The starting design was a 75-residue minibinder of three helices and a short strand, set against a DUF6894 domain-containing protein from Sphingomonas.

Target: MPRFDIHIDDGELTGSGVGCTFPDMDAAVAATVHAASLKAEERALCGHRAQRLVCEVLEHGTKNRRHFDVVLRASIP

Starting design: SRRARRRLSVEELLAIAAMSREERLEFLVERYLASLPGPPTPEQIRQARSNVERLAELHRNLPSPDSGAYEYILN

Backbone model:
Amino acid sequence: MPRFDIHIDDGELTGSGVGCTFPDMDAAVAATVHAASLKAEERALCGHRAQRLVCEVLEHGTKNRRHFDVVLRASIP
Amino acid sequence: SRRARRRLSVEELLAIAAMSREERLEFLVERYLASLPGPPTPEQIRQARSNVERLAELHRNLPSPDSGAYEYILN
């Protein structure tokens, strides 16, 4: 099963997951979007409003990579 | 007062994302409630659950295989 390196940058710190296992790049990207969304939700609950999380997913043993942003604007009554 | 929340690692975020929907939402609720200065009231608990559920339901699209910008907007 292919392995991926995942990076999520929240504007303060880049977190990394090394050698994460997924069936394919699409699955790795979907999991990363979900992970970044969770981080953004946590930060929104703590009062962070506009957030841009910069994400990168790299497939081991290939040159395949994805680079994308997760942008969250929270409006919590 | 000081916030006592530890930052979640990428591995922790991925593990939480792989939990059942109920377990994942409960984790976020408990984490938010733990950040409050005192014991949460029933209304705070209800509001936290509502906020977490609403945030989780805004995730409608998976990213394409090619890189690009994704946007989640909470109202």

The binder's first helix laid Val10, Leu13 and Leu14 on a largely nonpolar surface spanning target strands (Ile6, Ile8) and a target helix (Ala31, Ala35, Leu38). Its other helices covered that helix from His34 to Leu45, and its strand paired with the target strand running through Val71. All structures and binding outcomes were computed predictions, not measurements. Each variant was built from, and compared with, the best design so far, called the reference.

A69G with Y72F gave a large predicted loss. In the binder's strand, Phe72 kept the tyrosine's backbone hydrogen bonds but lost contact with target Leu72. Glycine may also have loosened the preceding loop, although neither replacement was tested alone.

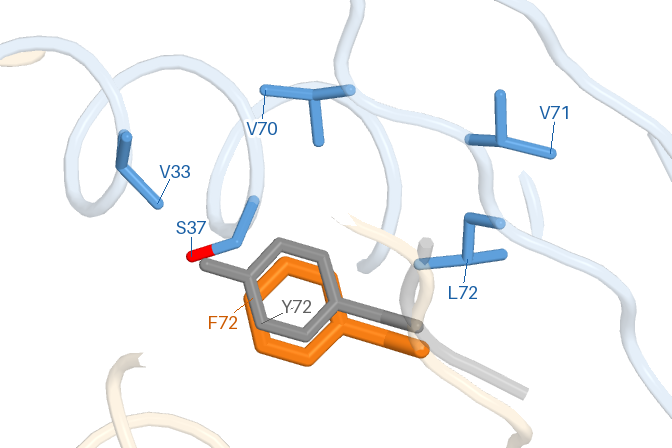
Y72F near target Val70, Val71 and Leu72, with the old side chain gray, the new one orange and target residues blue. Each close-up shows one of several predicted models, with close polar atoms joined by dashes; the text goes by what most predictions agree on, which may be fewer bonds.

L14S with P65A was predicted to bind much more weakly, and no reliable complex emerged. Binder Leu14 had rested on target Ile6, Ala31 and Ala35, whereas the loop proline had no lasting contact. A small polar serine probably suited that nonpolar patch poorly.

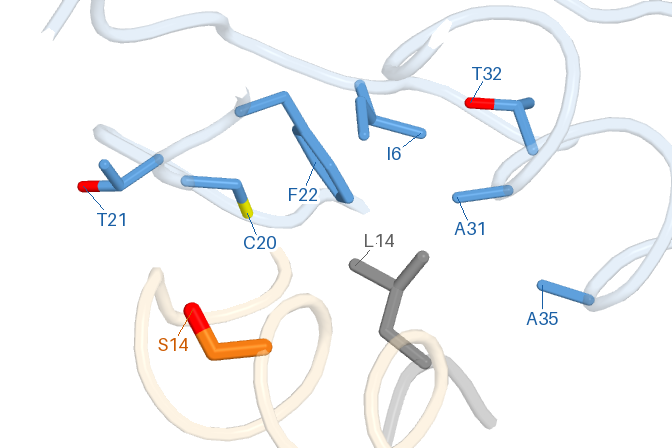
L14S, overlaid on the reference pose, beside target Ile6, Ala31 and Ala35.

E71R produced a predicted gain and became the reference. The strand glutamate had touched target Val71 and formed a salt bridge with target Arg73, while arginine only grazed target Asp69. Some backbone pairing also disappeared, so the contacts did not explain the gain.

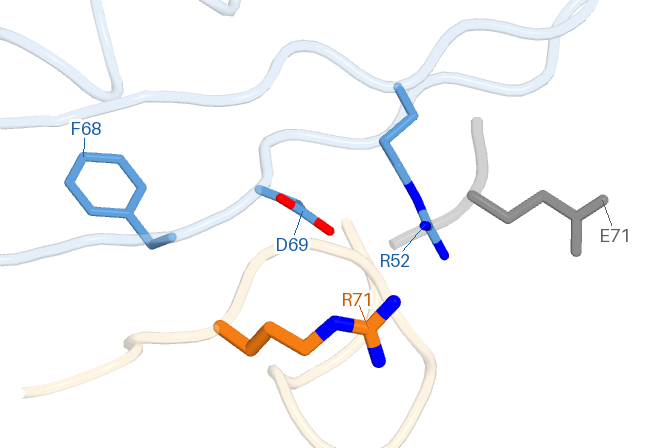
E71R near target Phe68 and Asp69, with the earlier binder overlaid on the variant's pose.

L14Q alone caused a large predicted loss, leaving the binder without a dependable placement. Leucine had filled the patch formed by target Ile6, Phe22, Ala31 and Ala35. Glutamine is comparable in size but polar, suggesting that this site needed hydrophobic character.

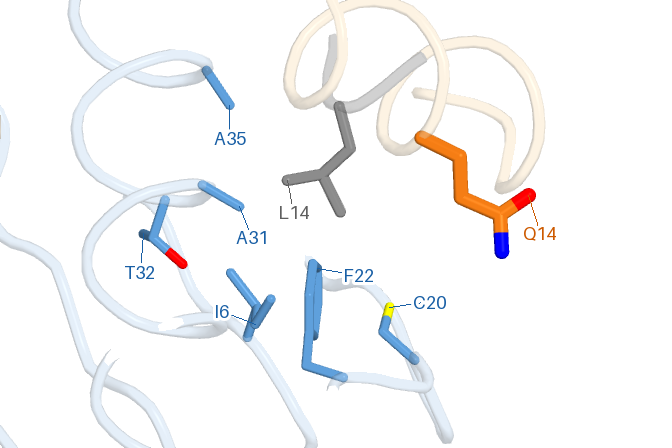
L14Q, overlaid on the reference pose, among target Ile6, Phe22, Ala31 and Ala35.

Combining L13E with R54H also brought a large predicted loss and an uncertain pose. Binder Leu13 had lain against target Ala35, Leu38 and Lys39, while Arg54 in the binder's third helix only brushed target Pro77. Burying a charge at position 13 was the likelier cause.

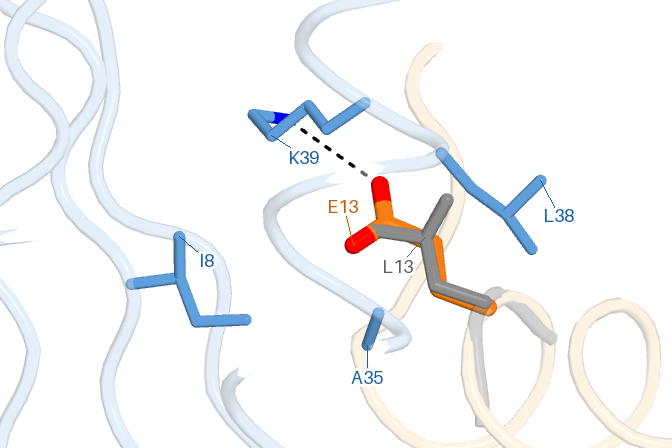
L13E beside target Ala35, Leu38 and Lys39.

The variant carrying L14G and I73Q was predicted to bind far more weakly and could not be placed reliably. Binder Ile73, in the strand, had scarcely reached target Phe68. Glycine removed the Leu14 side chain and tends to destabilize helices, making it the more plausible culprit.

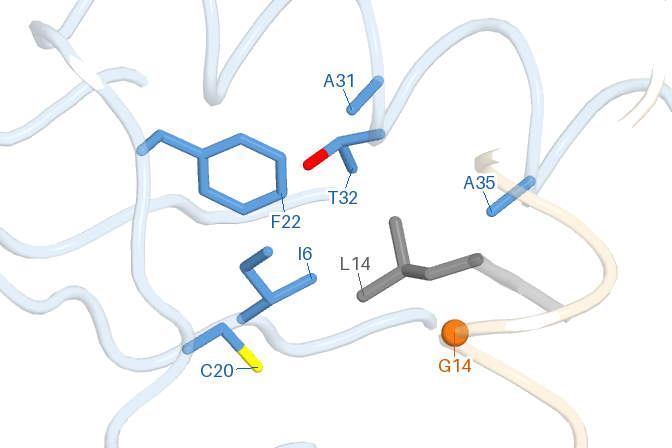
L14G, overlaid on the reference pose, facing target Ile6, Phe22 and Ala35.

R5V with L74Y yielded a predicted gain, and both were carried forward. Valine gave up a salt bridge from the binder's opening loop to target Glu42. Where the strand leucine had made no steady contact, tyrosine met target Leu72 and Ala74 and hydrogen-bonded to target Glu41 and, through its backbone, to target Arg73. These additions may have outweighed the lost bridge.

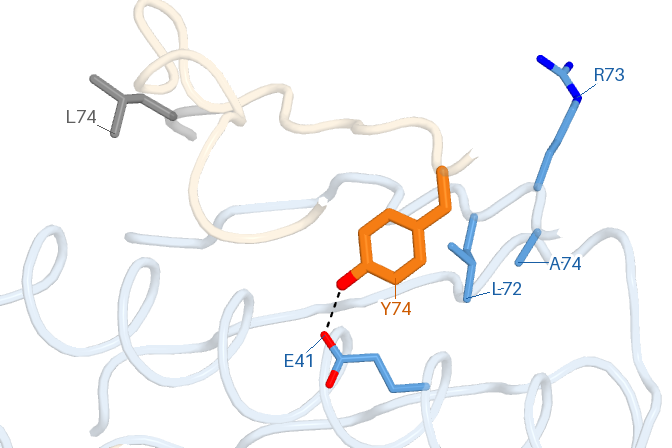
L74Y near target Glu41, Leu72 and Ala74, with the earlier binder overlaid on the variant's pose.

A large predicted loss followed L13K with A17P. Binder Lys13 still lay against target Ala35 and Lys39 and added a salt bridge to target Glu42, but Pro17 nearly lost the alanine's contact with target His34. Proline may have distorted the first helix, or lysine may have been costly to bury.

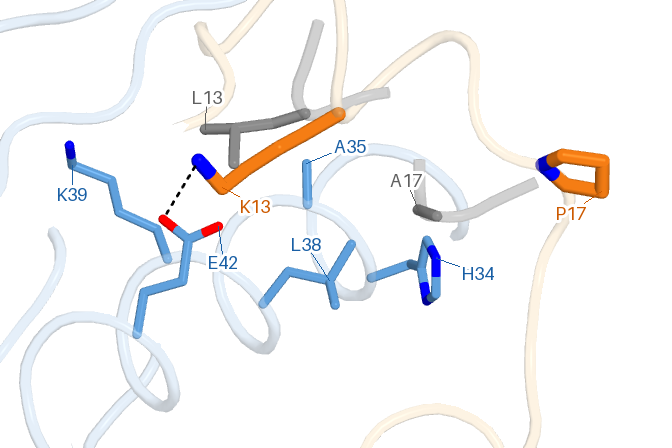
L13K and A17P beside target His34, Leu38, Lys39 and Glu42.

R7I with R71H was predicted to bind much more weakly. In the opening loop, isoleucine still touched target Leu13 but could not make arginine's salt bridges to target Asp10 and Glu12, a plausible cost. Binder His71 also drew back from target Val71, and binder Tyr74 lost its hydrogen bond to target Glu41.

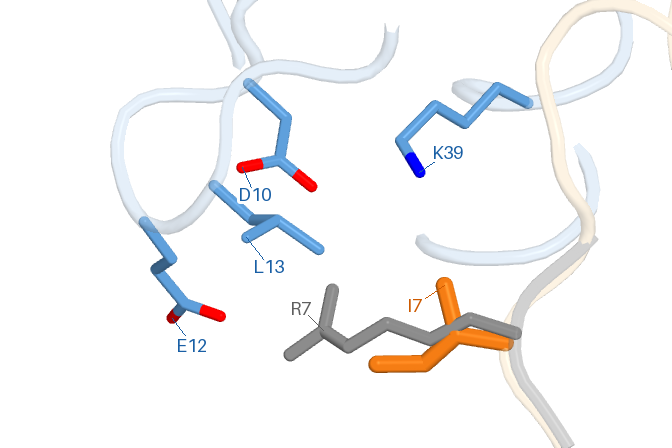
R7I near target Asp10, Glu12 and Leu13.

L13I with L55I led to a large predicted loss, with no trustworthy pose. Binder Leu13 had contacted target Ala35 and Lys39, and Leu55 in the third helix had contacted target Glu41, Leu45 and Ile76. Isoleucine is similarly hydrophobic but branches nearer the backbone, so shape probably mattered at one or both sites.

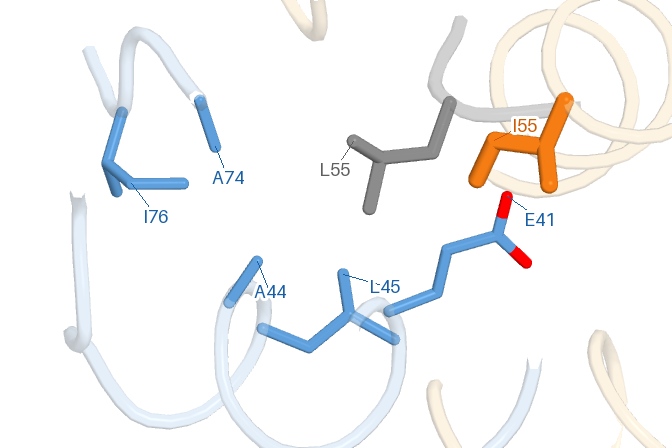
L55I among target Glu41, Leu45 and Ile76.

Pairing L13I with H59S likewise gave a large predicted loss and no settled pose. Serine replaced a third-helix histidine that had hydrogen-bonded to target Glu41. The recurrence of L13I cast suspicion on it without isolating its effect.

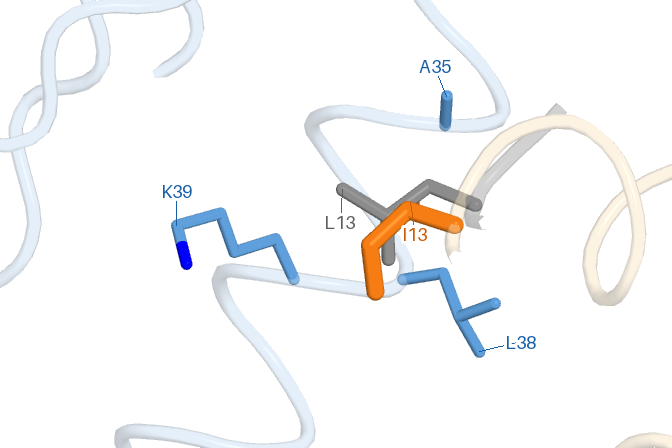
L13I against target Ala35, Leu38 and Lys39.

N51W with Y72V was predicted to bind more tightly and became the reference. In the third helix, tryptophan extended asparagine's contact with target Ile76 to Pro77. Binder Val72 met target Val33, giving up tyrosine's contacts with target Ser37, Val70 and Val71. Either new nonpolar contact could have contributed.

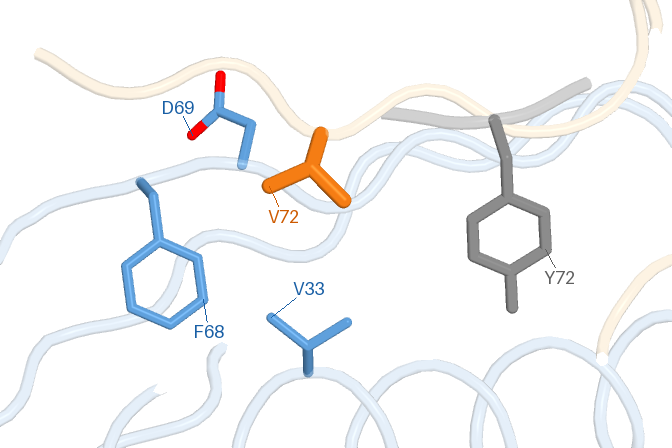
Y72V near target Val33 and Phe68, with the earlier binder overlaid on the variant's pose.

N75F resulted in a large predicted loss. The binder's terminal asparagine had formed a backbone hydrogen bond with target His67, whereas phenylalanine lay loosely by target Arg73 and Ser75. This suggested that the strand had repositioned, and binder His59 also lost its hold on target His34.

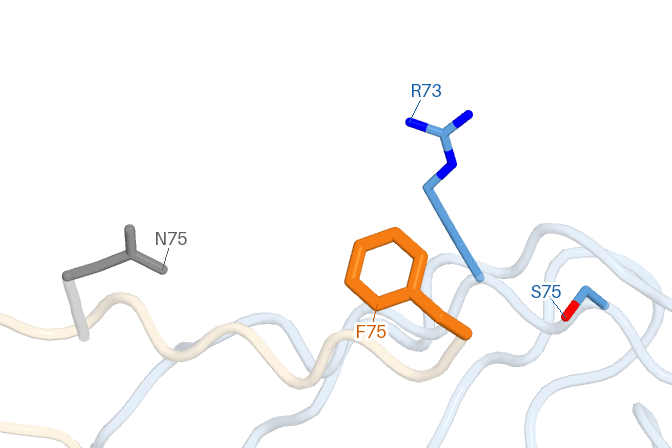
N75F near target Arg73 and Ser75, with the earlier binder overlaid on the variant's pose.

With I16V and V52A, the design was predicted to bind far more weakly. Val16 in the first helix preserved contact with target Leu38, but Ala52 in the third no longer reached target Leu45. Uncovering that leucine may have been the greater cost.

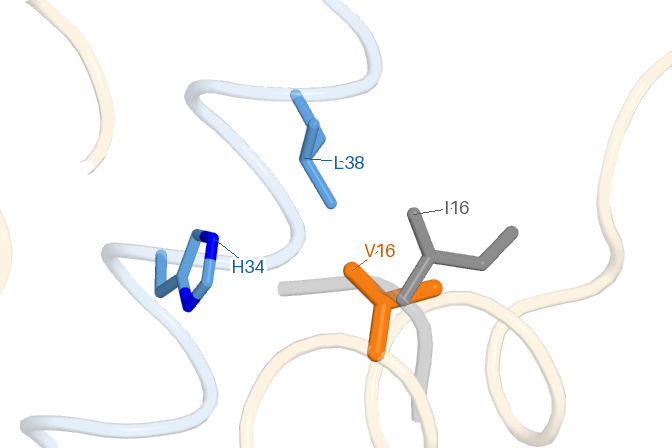
I16V beside target His34 and Leu38.

L25I with P63G gave a predicted gain, and both were retained. Neither position, in the second helix and a loop respectively, touched the target steadily before or after. Binder Arg24, however, gained a hydrogen bond to target Ser37, contact with target Leu38 and a salt bridge to target Glu41, suggesting an indirect effect.

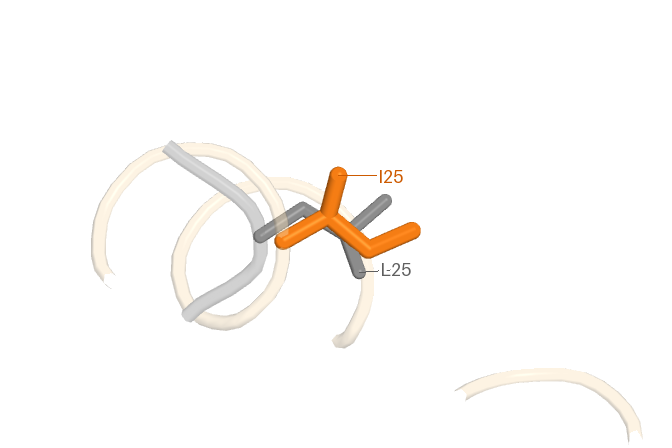
L25I, with no target residue near enough to be drawn.

Y70L with V72F was predicted to bind more weakly. Binder Tyr70 had hydrogen-bonded to target Glu41 and the Ser37 backbone, whereas leucine made only a backbone bond to target Asp69. Binder Phe72 kept valine's contacts with target Val33 and Phe68 and added strand pairing, apparently too little to compensate. Binder Arg24 also lost its polar contacts.

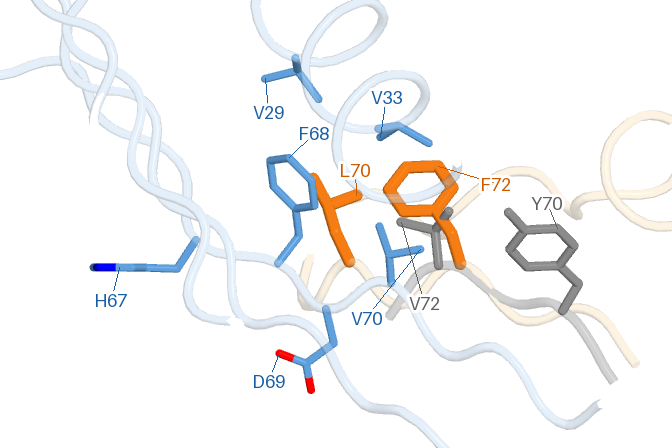
Y70L and V72F near target Val33, Phe68 and Asp69, with the earlier binder overlaid on the variant's pose.

E11K left predicted binding essentially unchanged and was not kept. The first-helix glutamate had only skimmed the target, while lysine touched target Gly17 and Cys20 and hydrogen-bonded to the backbone of target Val18. Binder Arg24 lost its contacts with target Ser37, Leu38 and Glu41, perhaps offsetting these additions.

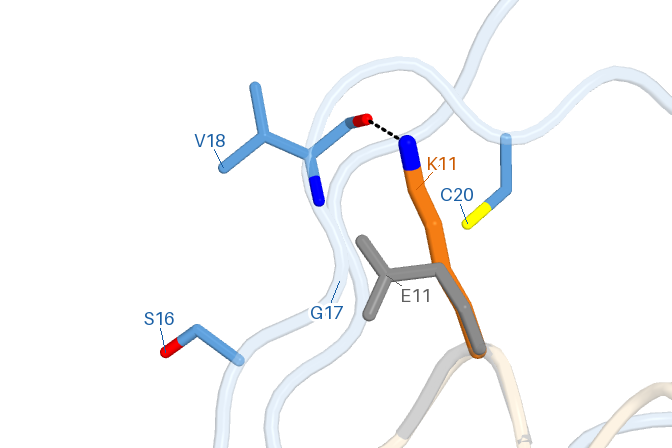
E11K beside target Gly17, Val18 and Cys20.

R7Y with L55A produced a large predicted loss. Binder Tyr7 forfeited the salt bridge to target Asp10, and binder Ala55 still touched target Glu41 but fell short of Leu45 and Ile76. Either change could have been responsible.

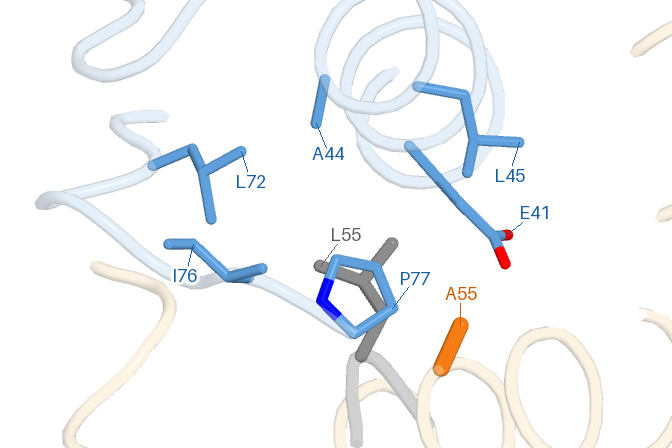
L55A among target Glu41, Leu45 and Ile76.

The best design overall carried R5V, L25I, N51W, P63G, E71R, Y72V and L74Y. It had a confidently modelled interface and was predicted to bind much more tightly than the starting design.

Final design: SRRAVRRLSVEELLAIAAMSREERIEFLVERYLASLPGPPTPEQIRQARSWVERLAELHRNLGSPDSGAYRVIYN

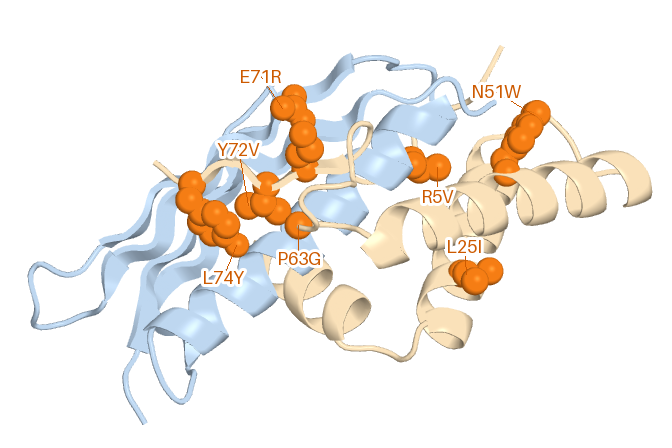
The final complex, with the target pale blue, the binder pale orange and side chains that differ from the start as orange spheres.

Taken together, the predictions favored a hydrophobic anchor on the binder's first helix, with Leu14 on target Ile6, Phe22, Ala31 and Ala35, and Leu13 on target Ala35, Leu38 and Lys39. The evidence was clearest for Leu14, which was also replaced alone. On the third helix they favored keeping Val52 and Leu55 over target Leu45, with a broad aromatic at position 51 against target Ile76 and Pro77. Polar support came from binder Arg7 at target Asp10, and from binder Arg24, His59 and Tyr70 around target Ser37 and Glu41, although these preferences were inferred from contacts and paired replacements.

The predictions disfavored polar or tiny residues at binder position 14 and phenylalanine at 75. They also went against variants that put a charge or isoleucine at 13, introduced proline into the first helix, shortened 52 or 55, or removed the arginine at 7.